# Designing a minibinder for a Corynebacterium DUF349 protein

Our target is a DUF349 domain-containing protein from Corynebacterium, possibly just one domain of it. The site is mostly helical. It offers positively charged arginines and lysines, a nonpolar patch around a leucine and a tryptophan, and a neighbouring loop.

Target sequence: MSTDPGTLKDTATRRRREALAQWQHIGAGASACALAKSGVSFPAAKLAEGRVAALGELLRALKKSGSDDPRDHLRETETLRDRWVAERDGGDAGRSRDWEAYRTGGAEELEELAALFAV

Starting binder, 69 residues: NVIDKAKKFIKTFDDDFSKDFAKSILKKLKLLREDFVEDEGMSEKEWEKFGNQFFLFFVKELLMAKAAQ

Co-folded model of the target and the binder:
């Protein structure tokens, strides 16, 4: 059984593609009728969107830094994790189930990624 | 193309809420395009397929939000 997670950057890239596919499946699979009939947000789709967004921010930050040092990659992941967690836990006026799902999706993704690569 | 569709979509609204939401859709699509076409090498044909699906998703989100007002 493979227990080697590989690099943080490779893992984030793979997980972003998985999250994109999940988002596409949920959102594209829902009919216009189902969305309109619900009249309510799609928390599962927003959670997947949050995963895509958070990993996208991370990968863009890693590309901008140009560093191949795993310690720099972990540090950036932890920085973004802390920001996404703070935004999730903040009590801002626009809070909704969709907003909560979006922030939760990104926060949990970054938490898991940081935990996988923690020293 | 889907970016042009999103730009035209903004112009169909008179109210600030809808316009701002539609502008955010355009911003999201541009960022997704940058990530997947420019950075990961997704073909323009594949992008137009995914981009249109996401545009429709975001449009449905806006319409549902407007109906709830």
């Amino acid at each position: 059984m493979s227990t080697d997670p590989g690099t943080l950057k490779d893992t984030a890239t793979r997980r972003r593609r998985e999250a994109l596919a999940q988002w596409q499946h949920i959102g594209a699979g829902a009919s216009a009728c189902a969305l309109a009939k619900s009249g309510v947000s799609f928390p599962a789709a927003k959670l997947a969107e949050g995963r895509v967004a958070a990993l996208g921010e991370l990968l863009r930050a890693l590309k901008k830094s140009g560093s191949d040092d795993p310690r720099d990659h972990l540090r950036e992941t932890e920085t973004l994790r802390d920001r996404w967690v703070a935004e999730r836990d903040g009590g801002d006026a626009g809070r909704s189930r969709d907003w909560e799902a979006y922030r939760t999706g990104g926060a949990e993704e970054l938490e898991e990624l940081a935990a996988l690569f923690a020293v | 193309n889907v970016i042009d569709k999103a730009k035209k979509f903004i112009k169909t609204f008179d109210d600030d809420f809808s316009k701002d939401f539609a502008k955010s859709i355009l911003k999201k699509l541009k960022l997704l395009r940058e990530d997947f076409v420019e950075d990961e090498g997704m073909s323009e044909k594949e992008w137009e397929k995914f981009g249109n699906q996401f545009f429709l998703f975001f449009v449905k989100e806006l319409l549902m939000a407007k109906a709830a007002q």

Every verdict on binding here comes from a prediction of the interface, so structures and outcomes alike are computed rather than measured.

The binder meets the target with its second and third helices. Each round makes one change to the parent sequence, meaning the best design so far.

## Round 1: F36->Y

Is F36->Y better, worse or the same as the parent sequence for binding the target?

Prediction: Worse. Binder F36, in helix 2, rests against target R16, R17 and L20. The tyrosine variant cannot be placed reliably, so we can only infer that its added hydroxyl is awkward to bury there.

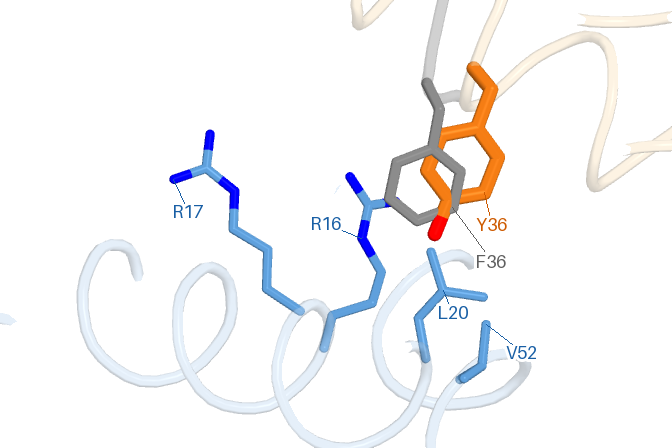
F36->Y, with the old side chain in gray, the new one in orange, and target R16, R17, L20 and V52 in blue. These views use one predicted model apiece and draw its polar contacts as dashes; the text follows the consensus of the predictions, so the two can differ.

## Round 2: E40->S

What affinity change do you expect from E40->S?

Prediction: A decrease. Binder E40, in helix 2, forms salt bridges with target R16 and R17. Serine is short and uncharged, so it presumably gives up that attraction, and the variant's position on the target is uncertain.

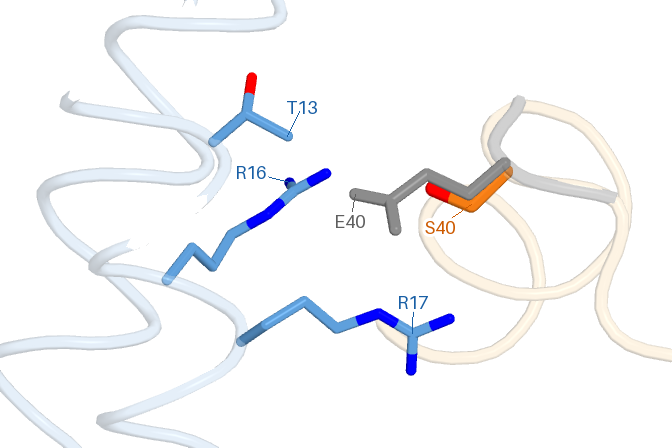
E40->S, laid onto the parent's pose, beside target T13, R16 and R17.

## Round 3: D35->A

A quick check on D35->A: gain, loss or wash?

Prediction: Loss. In helix 2, binder D35 lies against target R16 and pairs its charge with both R16 and R60. Alanine's methyl group cannot form salt bridges, which may be why no dependable arrangement emerges.

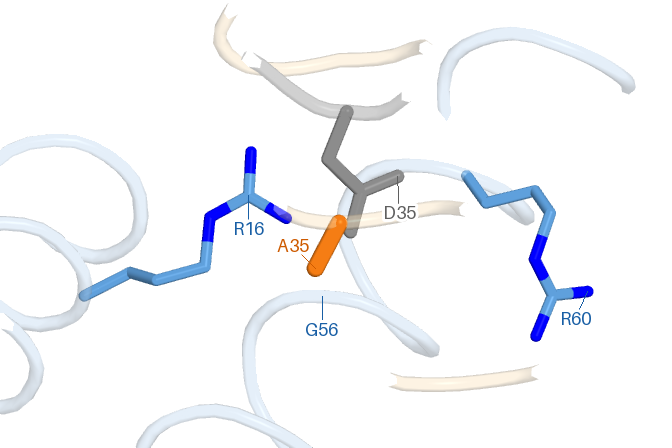
D35->A, with target R16, G56 and R60.

## Round 4: E40->M

Would you say E40->M pushes affinity up or down?

Prediction: Down. Methionine has roughly glutamate's reach, but no charge to offer target R16 and R17, and the modelled complex is unreliable. Length alone seems insufficient.

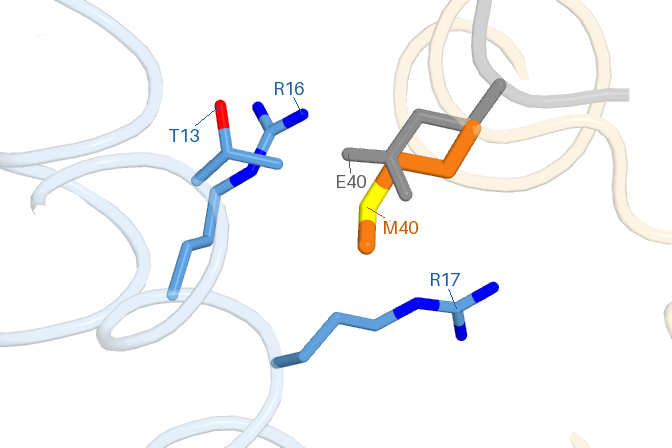
E40->M, superimposed on the parent's pose, near target T13, R16 and R17.

## Round 5: F54->D

How would you rate F54->D for binding?

Prediction: Harmful, most likely. Binder F54, in helix 3, covers target L20 and W23. With aspartate there is no convincing fit, plausibly because burying a charge against nonpolar groups is costly. The starting design remains the parent sequence.

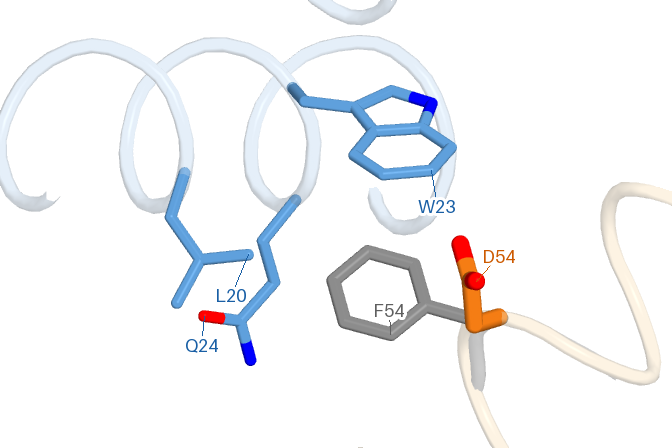
F54->D, laid onto the parent's pose, with target L20, W23 and Q24.

## Round 6: K60->N

Does K60->N bind better than the parent sequence, worse, or the same?

Prediction: Better. Binder K60, in helix 3, touches target A32 and L35. Asparagine instead meets the target loop at G39 and hydrogen-bonds to the backbone of V40, while binder M64 gains contact with target S41. A short amide appears well suited to exposed loop backbone. We carry K60->N forward.

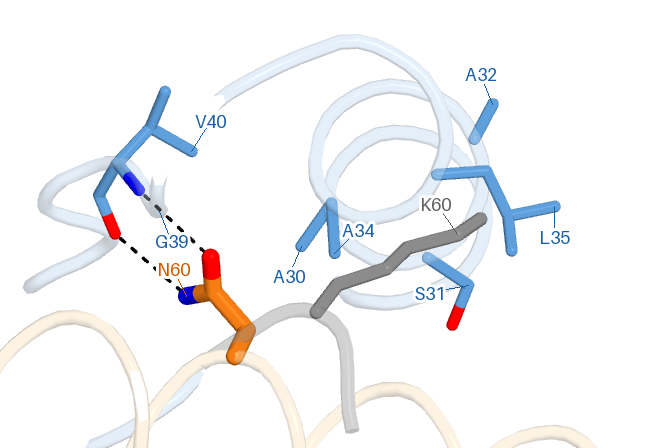
K60->N, with target residues including A32, L35, G39 and V40.

## Round 7: E40->Y

What should happen to affinity with E40->Y?

Prediction: A large decrease. An aromatic ring can stack against arginine, but here it apparently cannot replace the salt bridges to target R16 and R17. The variant finds no clear placement.

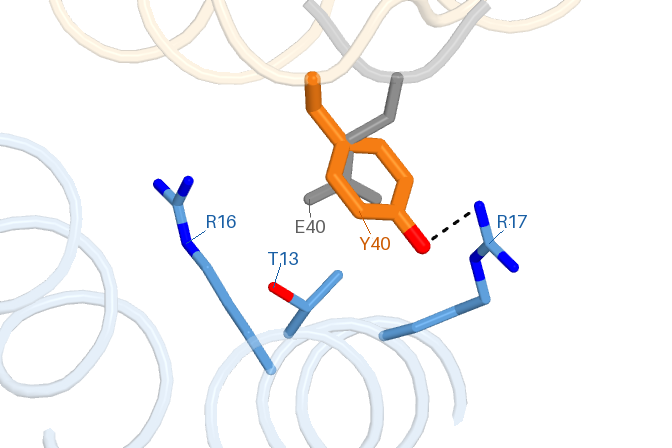
E40->Y, beside target T13, R16 and R17.

## Round 8: M64->A

Is M64->A a gain, a loss or a wash?

Prediction: Wash. Binder M64, in helix 3, lies along target G39, V40 and S41, whereas alanine only grazes G39. Binder N60 loses its loop contacts too, and binder E61 comes near the like-charged target D98. Binder Q53 gains a hydrogen bond to target Q24, but the contacts do not readily explain the even result. M64 stays.

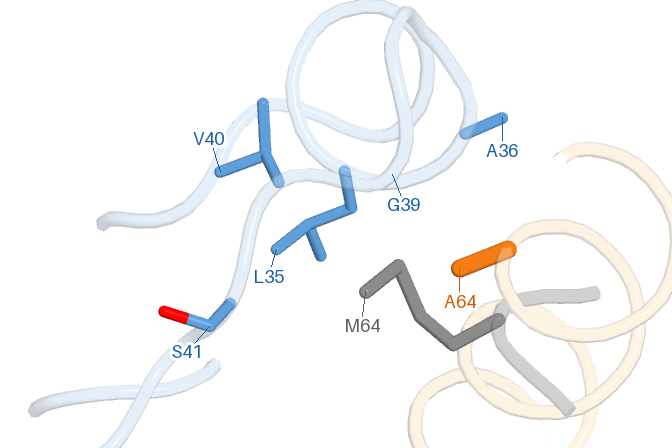
M64->A, with target L35, A36, G39, V40 and S41.

## Round 9: E40->T

Which way does E40->T move affinity, up or down?

Prediction: Far down. Threonine can hydrogen-bond, yet it lacks the reach and charge that glutamate brings to target R16 and R17. No trustworthy complex results, suggesting, as serine does, that polarity is not enough.

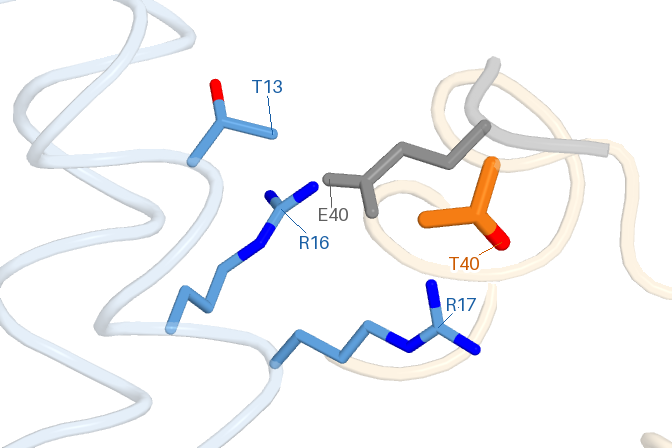
E40->T, near target T13, R16 and R17.

## Round 10: E40->L

How do you rate the effect of E40->L on binding?

Prediction: Very harmful, most likely. Leucine offers only hydrocarbon to target R16 and R17, and how the variant sits is unresolved. Serine, methionine, tyrosine, threonine and leucine differ widely, so their shared lack of negative charge is the simplest explanation.

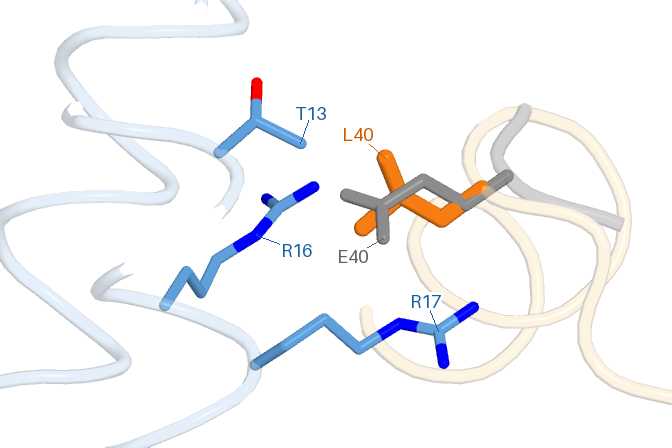
E40->L, overlaid on the parent's pose, with target T13, R16 and R17.

## Round 11: F50->V

Compared with the parent sequence, is F50->V better, worse or the same?

Prediction: Far better. Binder F50, in helix 3, contacts target L20 and Q24, while valine keeps only L20. Binder Q53 now settles against target W23 and hydrogen-bonds to its backbone. Meanwhile, binder E40 loses its bridge to target R16, and binder F58 leaves target W23.

Perhaps removing the bulky ring lets helix 3 sit more comfortably, although this mix of gains and losses hardly explains so large an effect. F50->V joins K60->N in the parent sequence.

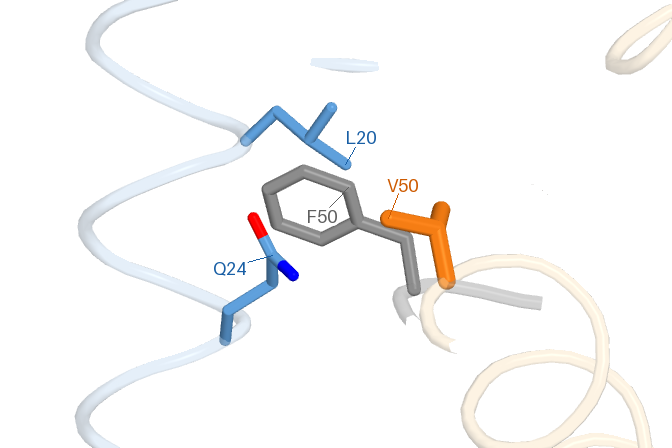
F50->V, beside target L20 and Q24.

## Round 12: F58->L

What is the expected affinity change for F58->L?

Prediction: A large decrease. Binder F58, in helix 3, now only brushes target E49, and leucine makes no lasting contact. Elsewhere, binder E46 loses a salt bridge to target R17, while target E49 gains a bridge from binder K28 and contact with binder F54.

The direct contacts do not account for the drop. The ring may support the binder's own fold, keeping other side chains in position.

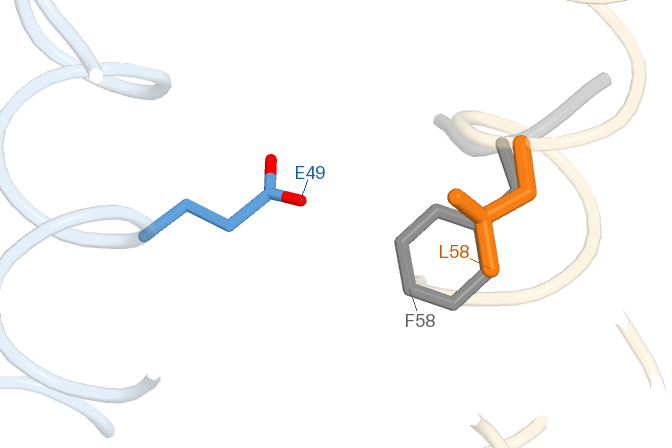
F58->L, with target E49.

## Round 13: F54->L

Your quick call on F54->L: gain, loss or wash?

Prediction: Wash. Leucine keeps the contact with target W23 but gives up L20. Binder L32 also reaches W23, binder E40 regains target R16, and binder Q53 trades target W23 and G27 for a hydrogen bond to Q24. Set beside the aspartate result, this suggests that position 54 needs nonpolar bulk more than a ring. We keep F54.

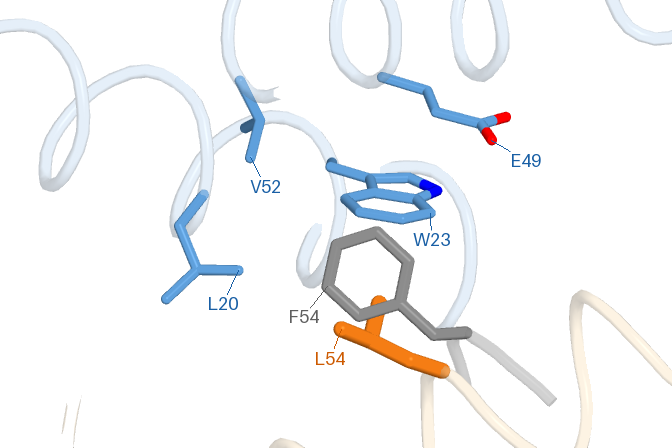
F54->L, among target L20, W23, E49 and V52.

## Round 14: E61->D

In your view, does E61->D send affinity up or down?

Prediction: Up. At this helix 3 position, either acid forms a salt bridge with target K46 and sits near the like-charged target E49. Aspartate adds contact with target W99, and binder L63 now meets target G39. The shorter side chain may allow a closer fit while preserving the charge pair. E61->D enters the parent sequence.

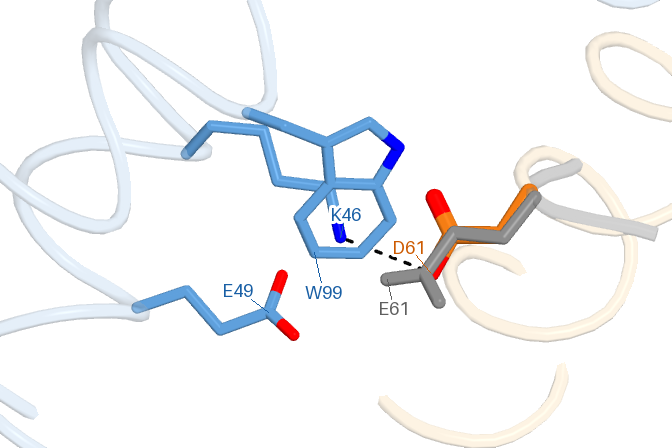
E61->D, with target K46, E49 and W99.

## Round 15: E34->Y

What rating would you give E34->Y for binding?

Prediction: Neutral, most likely. Binder E34, in helix 2, forms a salt bridge with target K63. Tyrosine hydrogen-bonds to that lysine and leans on target R60, which binder D35 no longer packs against. Binder F36 shifts from target R17 to V52, and binder D39 and E40 gain contacts with target R16. These exchanges seem to balance, and E34 stays.

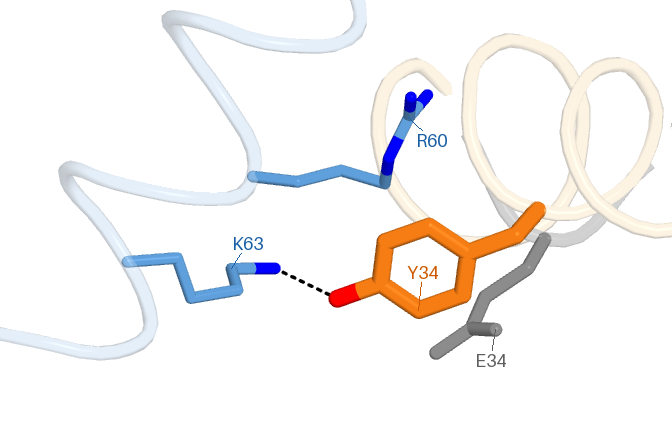
E34->Y, beside target R60 and K63.

## Round 16: F57->H

Would F57->H bind better, worse or the same as the parent sequence?

Prediction: About the same. Binder F57, in helix 3, nestles among target W23, G27, F42 and A45. Histidine loses A45, keeps the rest and hydrogen-bonds to target S31. That bond may offset the smaller ring's reduced packing. We retain F57.

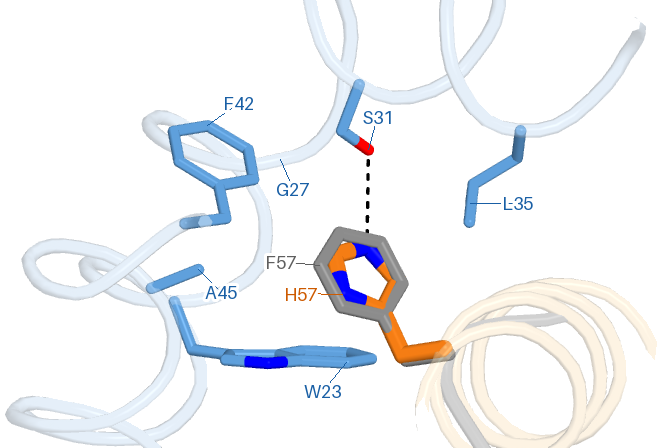
F57->H, with target W23, G27, S31, L35, F42 and A45.

## Round 17: D39->E

What change in affinity would you anticipate from D39->E?

Prediction: None to speak of. Binder D39, in helix 2, pairs with target K63. Glutamate preserves the salt bridge and adds some packing against the lysine, apparently to little effect. D39 remains.

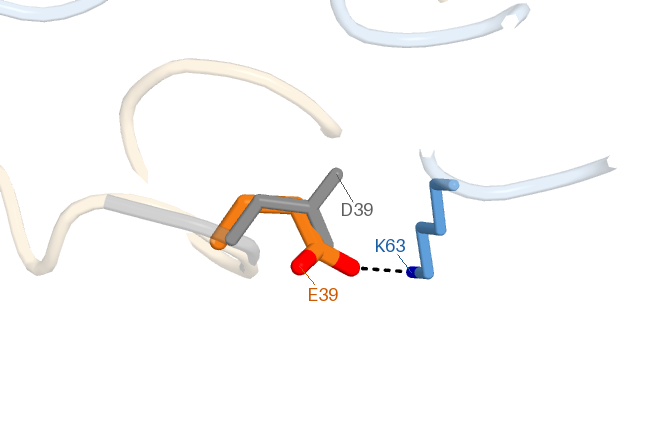
D39->E, next to target K63.

## Round 18: D35->M

Gain, loss or wash for D35->M?

Prediction: A large loss. In this parent sequence, binder D35 both lies against and forms salt bridges with target R16 and R60. The methionine variant cannot be positioned with confidence. Since alanine also fares worse, the missing charge is a likelier cause than size.

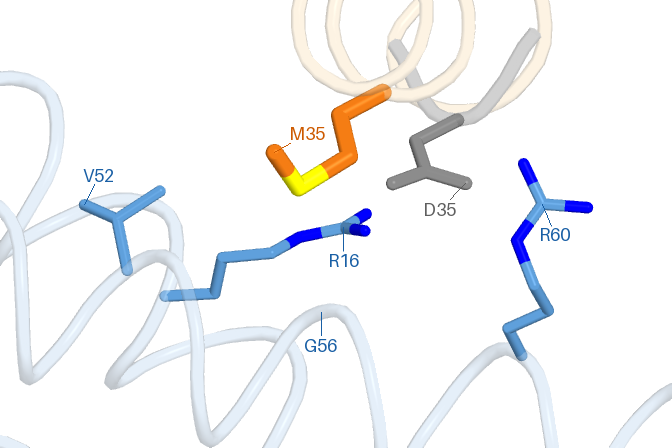
D35->M, among target R16, V52, G56 and R60.

## What does this target want from a binder?

The best design combines F50->V, K60->N and E61->D. It is predicted to bind far better than the start, and its interface is modelled with confidence.

Final sequence: NVIDKAKKFIKTFDDDFSKDFAKSILKKLKLLREDFVEDEGMSEKEWEKVGNQFFLFFVNDLLMAKAAQ

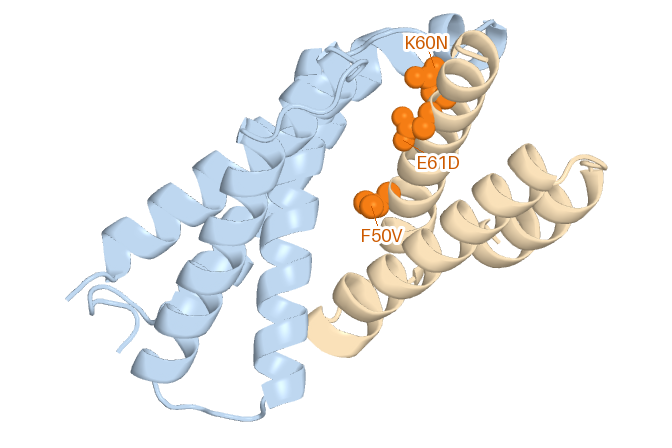
The final complex, with the target in pale blue, the binder in pale orange, and the side chains from F50->V, K60->N and E61->D as orange spheres.

Along binder helix 2, the predictions favor acids facing the target's arginines: D35 for R16 and R60, and E40 for R17. Binder F36 does better without an added hydroxyl. There is more freedom near target K63, where binder position 34 accepts tyrosine and position 39 takes either acid.

Along helix 3, they favor nonpolar cover for the patch around target L20 and W23: a compact valine at binder position 50, phenylalanine or leucine at 54, and a ring at 57, where the more polar histidine also serves. Farther along, shorter polar side chains are preferred, with binder N60 meeting the target's loop backbone and binder D61 meeting target K46 and W99. Position 64 tolerates trimming to alanine.

The predictions argue against removing the charge at binder position 35 or 40, placing an acid at 54, or replacing F58 with leucine. A side chain can matter even when it scarcely reaches the target.